Scientist: The target is UPF0178 protein Clos_2709, from the Terrabacteria group: MKILVDADGCPVKDIILKIAKKYHIKVVMVKNICHELHDDYAEIITVDQGRDVADITLINHTEKGDIVITQDYGVAAMALAKNAHAIHQNGWAYTDENIDELLMKRHMGQEIRRKHKKYTKIPKRTKEDDLQFERFLIHYLDENILKIRGHQDEI

The starting minibinder is: NEEILEKLEEILDILEAQIIAIVQARMELHKEYKEAKKNGDEEKAEKIKKIIKELQDVKKYLLIAQRRVQAIYNEIESQ

Backbone model:
Amino acid sequence: MKILVDADGCPVKDIILKIAKKYHIKVVMVKNICHELHDDYAEIITVDQGRDVADITLINHTEKGDIVITQDYGVAAMALAKNAHAIHQNGWAYTDENIDELLMKRHMGQEIRRKHKKYTKIPKRTKEDDLQFERFLIHYLDENILKIRGHQDEI
Amino acid sequence: NEEILEKLEEILDILEAQIIAIVQARMELHKEYKEAKKNGDEEKAEKIKKIIKELQDVKKYLLIAQRRVQAIYNEIESQ
Repeated sequence: MKILVDADGCPVKDIILKIAKKYHIKVVMVKNICHELHDDYAEIITVDQGRDVADITLINHTEKGDIVITQDYGVAAMALAKNAHAIHQNGWAYTDENIDELLMKRHMGQEIRRKHKKYTKIPKRTKEDDLQFERFLIHYLDENILKIRGHQDEI
Repeated sequence: NEEILEKLEEILDILEAQIIAIVQARMELHKEYKEAKKNGDEEKAEKIKKIIKELQDVKKYLLIAQRRVQAIYNEIESQ
């Protein structure tokens, strides 16, 4: 079981690495060749094309039980279809029940922007957003993935 | 290049429409699943749940195809 991240689009890389080191979980980071990224813990996969090639590469390396961290609803949908976990970088989980609504919302927003040329202002990330992600990821690992390891304490 | 890019845009539009149709079908099937469970029809509910899962796999392949076509479009456009 490993954590996969598109490094170019992820504002919580340092939090992911901190938690993964503590829990001894492998991290795979996909990045574009134009980005500098140095880390002794993570496996770094470099692509020399655009975001769409990075997304395909990330999904190709995703296996059942892995964790994908992404803000992209399409990447999350692909991860869920591979029986992986998908987590948004704002600290909530993609599920089979919420993913279709999210994809529809993204689609309808695109149609509105095409027709009206309007933009919705996206709020800037805060330190509270980072803390929410950190708490969520720790809790998620404890409840959903490390329960198998916790069975040792029950026996 | 312009003729090719126009065809690729048409393909991307078709793929988006197919993805949205799958999303809509899955949302309707979830409603039918809940109704079957409410009525105690476990056999119907299980059949619906299997179809929902199979459509998630189809959606995955359409999303992958969409990104591959988008990558080709971007490559040609940058030339």

Colleague: All structures and outcomes here are computed predictions, with nothing measured in a lab.

Scientist: Binder L63, on helix 2, rests against target G74 and M78. Is L63Q likely to strengthen binding?

Colleague: No, it probably weakens it greatly. No reliable bound arrangement emerges, perhaps because polar glutamine suits this nonpolar patch poorly.

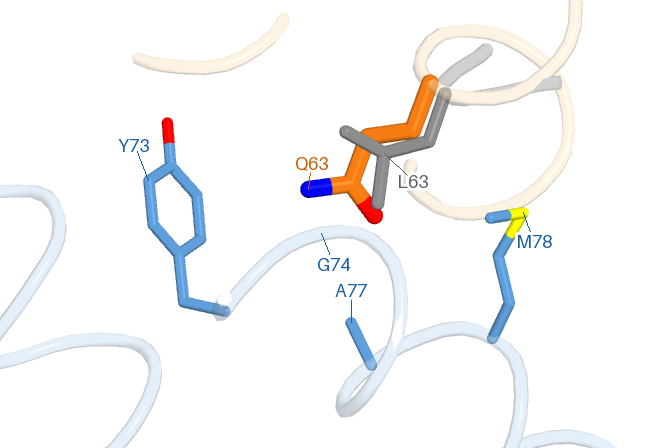
L63Q with target Y73, G74, A77 and M78, showing the old side chain in gray, the new in orange and target residues in blue. Only one of the repeated predictions is pictured each time, with dashes for its possible hydrogen bonds; the text goes by what most predictions agree on, which may be fewer bonds.

Scientist: Binder Q70, on helix 2, touches target D52. Does Q70R reduce affinity?

Colleague: No, predicted affinity increases. Arginine keeps that contact and adds a salt bridge to D52, a charge pairing that probably helps in this setting. This variant becomes the parent, the design that substitutions build on.

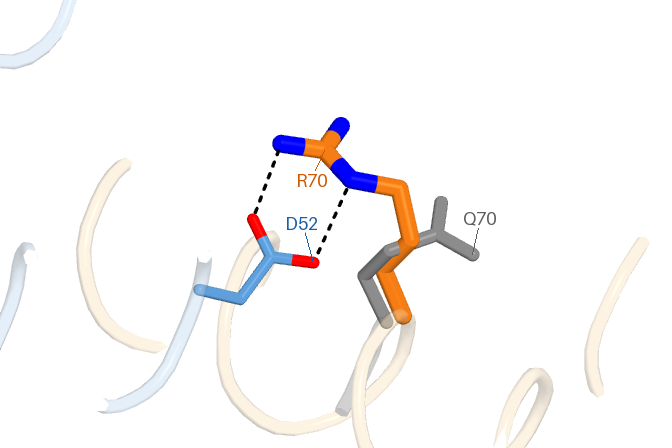
Q70R beside target D52.

Scientist: On binder helix 2, I52 grazes target D96, and Q56 contacts target A81. Is I52H+Q56I expected to increase affinity?

Colleague: No; a large decrease is expected. The binder cannot be placed with confidence, so contacts don't reveal which substitution is responsible.

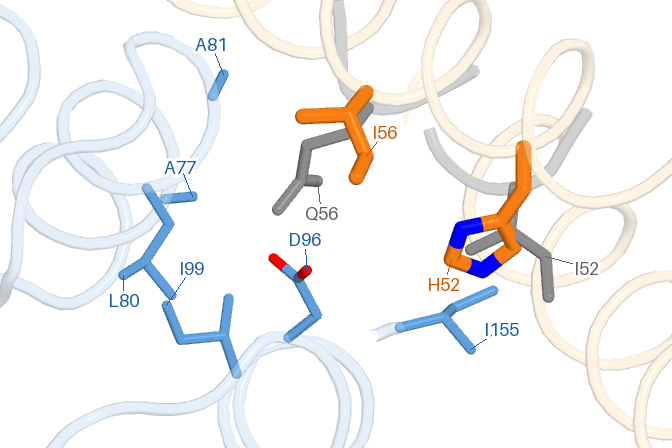
I52H+Q56I with target L80, A81 and D96.

Scientist: Binder H30, on helix 1, hydrogen-bonds to target D96, while R68, on helix 2, leans on target I56. Would H30R+R68Q bind better or worse than the parent?

Colleague: Better, by prediction, and both substitutions carry forward. R30 forms salt bridges with target D96 and D100 and touches E97, while Q68 only brushes target I56. Arginine plausibly suits that acidic cluster, but neither substitution can take sole credit.

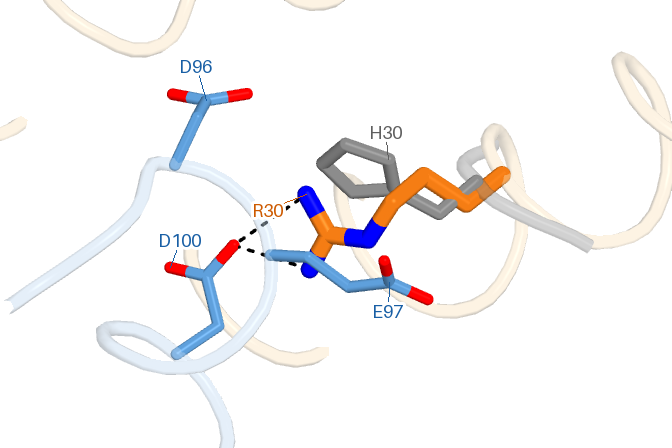
H30R with target D96, E97 and D100.

Scientist: On binder helix 1, V23 sits against target D100, L103 and M104, and R26 pairs with target D96 and D100. On helix 2, A71 skims target D52 and V53. Is V23N+R26D+A71R likely to strengthen binding?

Colleague: No, predicted binding is far weaker, with no dependable pose. Aspartate could repel the target's acids and asparagine could spoil nonpolar packing, though the three effects can't be separated.

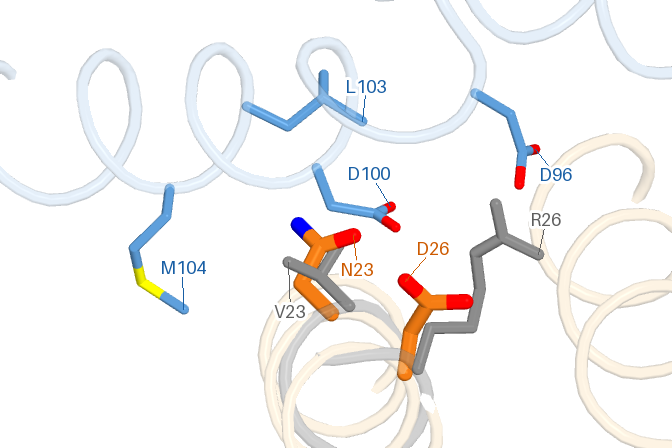
V23N and R26D laid onto the parent's pose, with target D96, D100, L103 and M104.

Scientist: Binder I20, on helix 1, lies against target M104 and H107. Does I20M reduce affinity?

Colleague: No, modelled affinity seems steady, so the parent stays. Methionine touches the same pair, suggesting that either hydrophobic side chain serves.

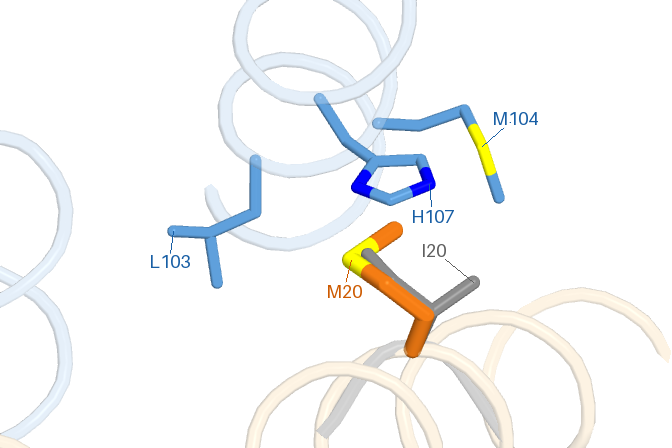
I20M with target L103, M104 and H107.

Scientist: Binder L63 contacts target G74 and M78, and binder R70 pairs with target D52. Is L63K+R70H expected to increase affinity?

Colleague: No; a steep decrease is expected, and the binder's placement becomes uncertain. Putting a charge against a nonpolar patch may be costly, though R70H could contribute.

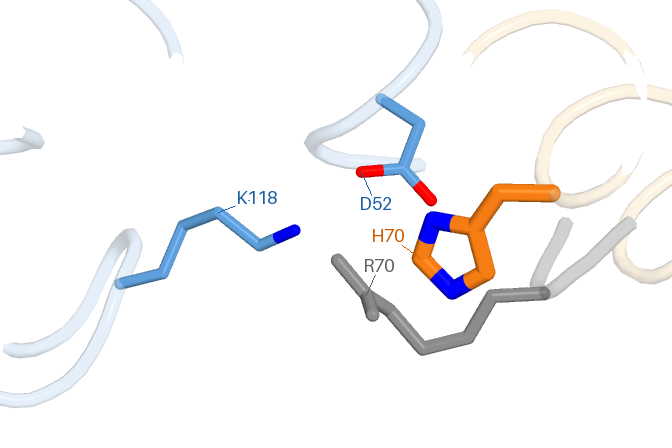
R70H with target D52 and K118.

Scientist: Along binder helix 2, Q56 touches target A81 and hydrogen-bonds to D96, and K60 meets target M78 and A81. Binder R67 contacts target D52, I56, G74 and M78 and forms salt bridges with D55 and D72, but lies near the target's positive R106. Would Q56R+K60F+R67Y bind better or worse?

Colleague: Better, in the prediction, making it the new parent. R56 keeps the A81 contact and hydrogen-bonds to target N83 and the L80 backbone. F60 spreads across target I59, M78, A81 and K82. Y67 lies against target D55, I56, G74 and M78 and hydrogen-bonds to D72. Broader packing, new hydrogen bonds and less repulsion may each help.

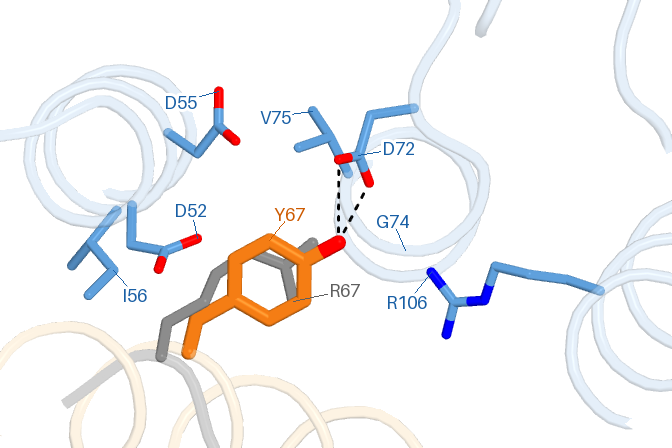
R67Y with target D55, I56, D72, G74 and R106.

Scientist: On binder helix 1, I20 touches target M104 and H107, Q24 touches M104, and R30 pairs with target D96 and D100. Is I20M+Q24S+R30H likely to strengthen binding?

Colleague: No, it is predicted to be neutral and isn't kept. M20 holds its contacts, S24 scarcely reaches M104, and H30 retains only target E97. Binder M27 gains packing against target D100, E101 and M104, possibly offsetting the lost salt bridges.

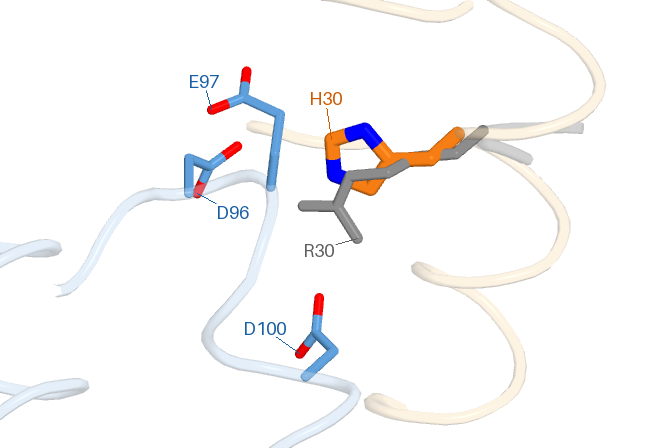
R30H with target D96, E97 and D100.

Scientist: Binder R70 has its salt bridge to target D52. Does R70M reduce affinity?

Colleague: No, computed affinity seems steady, and R70 stays. Methionine still touches D52, and binder N74 gains a hydrogen bond to it, which may compensate for the missing charge.

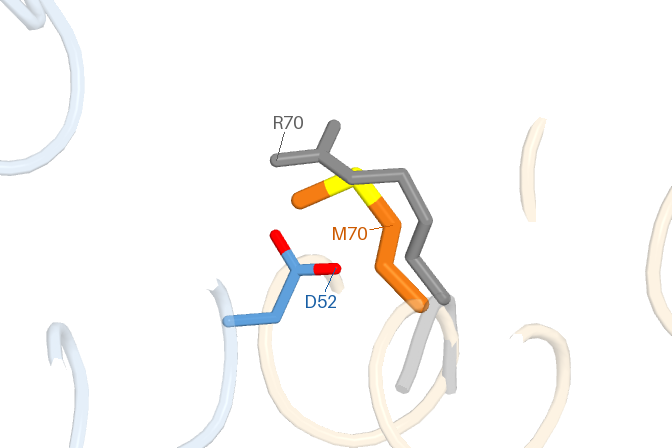
R70M beside target D52.

Scientist: Is R70Q, restoring the binder's original glutamine beside target D52, expected to increase affinity?

Colleague: No; no change is expected, so the parent stands. Glutamine touches D52, and binder N74 again supplies a hydrogen bond. Arginine's earlier advantage apparently depends on the surrounding residues; the contacts don't fully explain it.

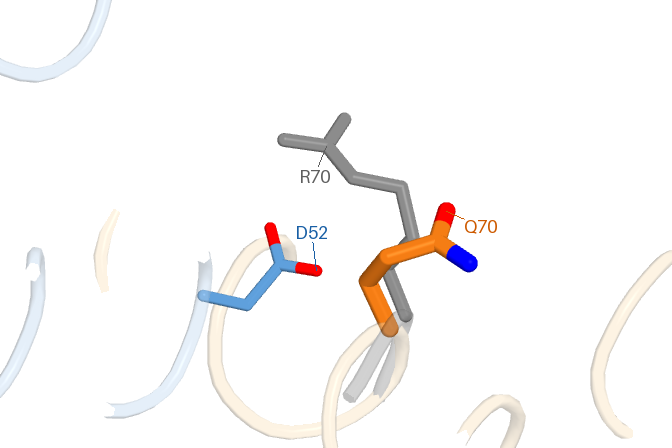
R70Q beside target D52.

Scientist: Binder M27, on helix 1, grazes target D100 and E101, F60 covers target I59, M78, A81 and K82, and A71 skims target D52 and V53. Would M27I+F60D+A71S bind better or worse?

Colleague: Worse than the parent, as modelled, and the pose shifts. I27 settles against target D100, E101 and M104, and S71 brushes target I56, but D60 keeps only target A81. Trading aromatic packing for a charge is a plausible cause, though it isn't isolated.

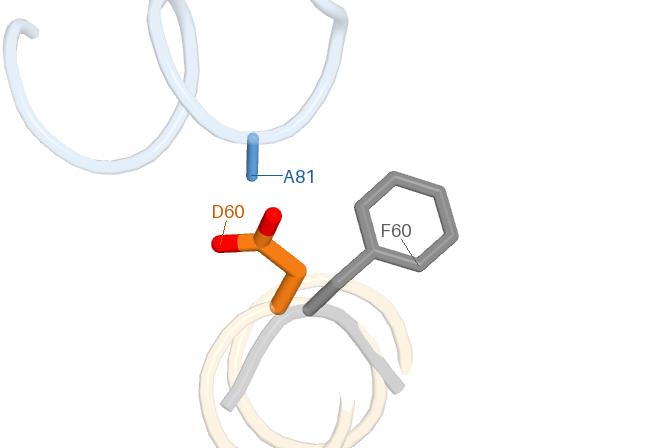
F60D with target A81, the old binder laid onto the new pose.

Scientist: Binder R30 pairs with target D96 and D100, R56 hydrogen-bonds to target L80 and N83, and L63 touches target M78. Is R30K+R56Y+L63A likely to strengthen binding?

Colleague: No, a sharp weakening is predicted, with no trustworthy pose to inspect. Alanine might leave a gap and tyrosine might miss arginine's hydrogen bonds, but any of the three could matter.

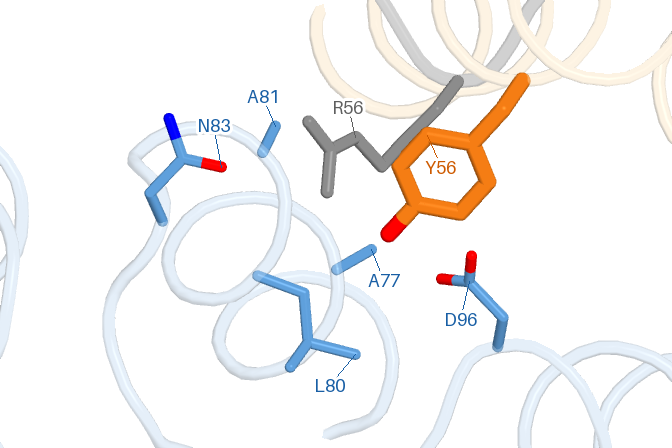
R56Y with target L80, A81, N83 and D96.

Scientist: Binder I20 meets target M104 and H107, F60 covers the patch around target M78, and R70 pairs with target D52. Does I20M+F60K+R70Q reduce affinity?

Colleague: Yes, predicted affinity decreases. M20 adds target L103, Q70 loses the salt bridge, and K60 keeps target M78 and A81 but loses I59 and K82. I20M and R70Q each look neutral alone, so losing the ring is the likeliest cause.

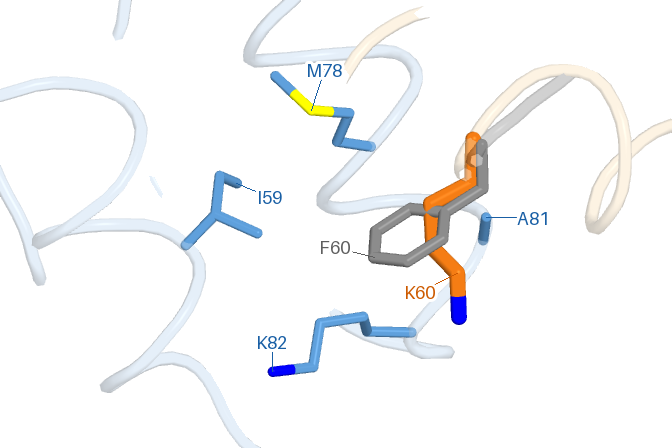
F60K with target I59, M78, A81 and K82.

Scientist: Binder K59, on helix 2, pairs with target D100, Y67 hydrogen-bonds to target D72, and I20 meets target M104 and H107. Is I20M+K59R+Y67K expected to increase affinity?

Colleague: No; no change is expected, and the parent remains. M20 keeps its contacts, R59 keeps the salt bridge and adds target L103, and K67 pairs with target D52, D55 and D72. This acidic patch seems to accept either a positive charge or tyrosine's ring and hydroxyl.

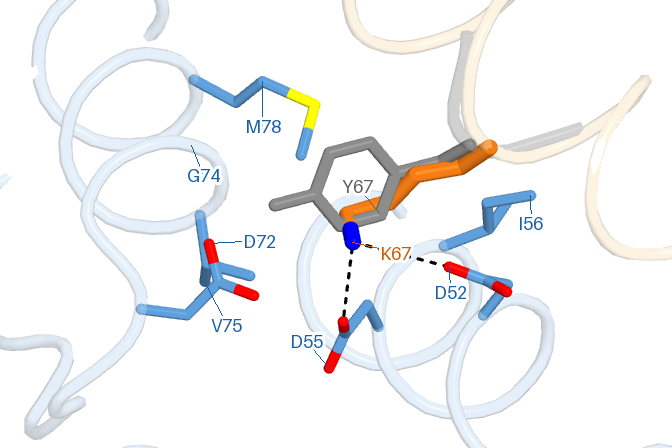
Y67K with target D52, D55, I56 and D72.

Scientist: Binder I52 grazes target D96, R56 hydrogen-bonds to target L80 and N83, and F60 spans target I59, M78, A81 and K82. Would I52K+R56H+F60W bind better or worse?

Colleague: Far worse, by prediction. K52 gains a salt bridge to target D96 while binder R30 loses its own. H56 hydrogen-bonds to the target's A81 backbone instead, and W60 bonds to the M78 backbone but loses target I59. The new bonds apparently don't repay what is displaced.

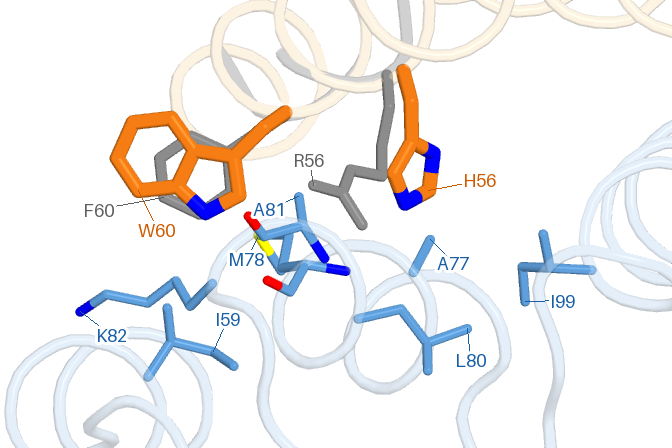
R56H and F60W with target I59, M78, L80, A81 and K82.

Scientist: Binder R26 pairs with target D96 and D100, I52 brushes D96, and R56 bonds to target L80 and N83. Is R26K+I52L+R56F likely to strengthen binding?

Colleague: No, modelled binding is much weaker. K26 keeps both salt bridges but loses a hydrogen bond to the D96 backbone, and L52 makes no consistent contact. F56 touches target L80, A81 and D96 without hydrogen bonding. The missing bonds may explain the drop, though no substitution is isolated.

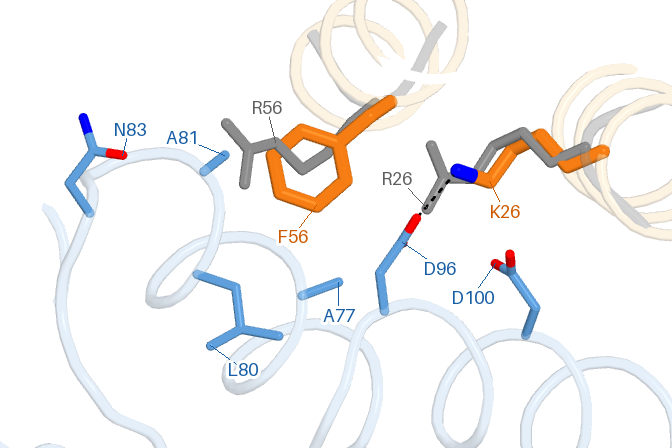
R26K and R56F with target L80, A81, N83, D96 and D100.

Scientist: Which design comes out best overall?

Colleague: The one carrying H30R+Q56R+K60F+R67Y+R68Q+Q70R, predicted to bind far better than the start, with a confidently modelled interface: NEEILEKLEEILDILEAQIIAIVQARMELRKEYKEAKKNGDEEKAEKIKKIIKELRDVKFYLLIAQYQVRAIYNEIESQ

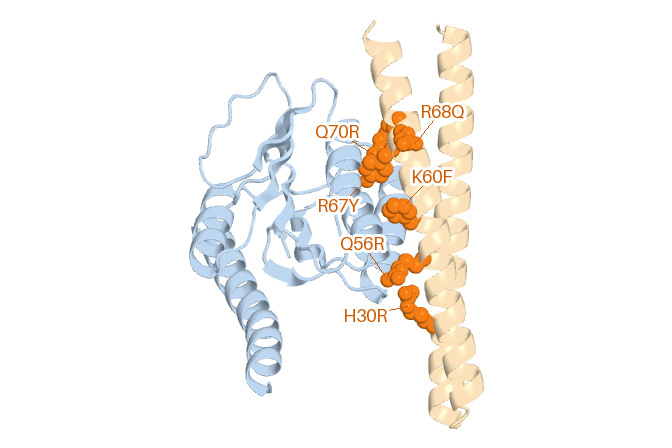
The final complex, with the target pale blue, the binder pale orange and side chains that differ from the start as orange spheres.

Scientist: What does this target want from a binder?

Colleague: On helix 2, the predictions favor hydrophobic F60 and L63 against target M78, with R56 hydrogen-bonding to target L80 and N83. Tyrosine or lysine seems to suit binder position 67, near target D72, while position 70 accepts arginine, methionine or glutamine in the final design.

They also favor positive side chains at binder positions 26, 30 and 59 facing target D96 and D100, although histidine can serve at 30, and nonpolar ones at 20 and 23 against target M104. They argue against polar or small residues at binder position 63, charges at 60, an acid at 26 and replacing R56 with an aromatic ring, though apart from L63Q those warnings rest on combined substitutions.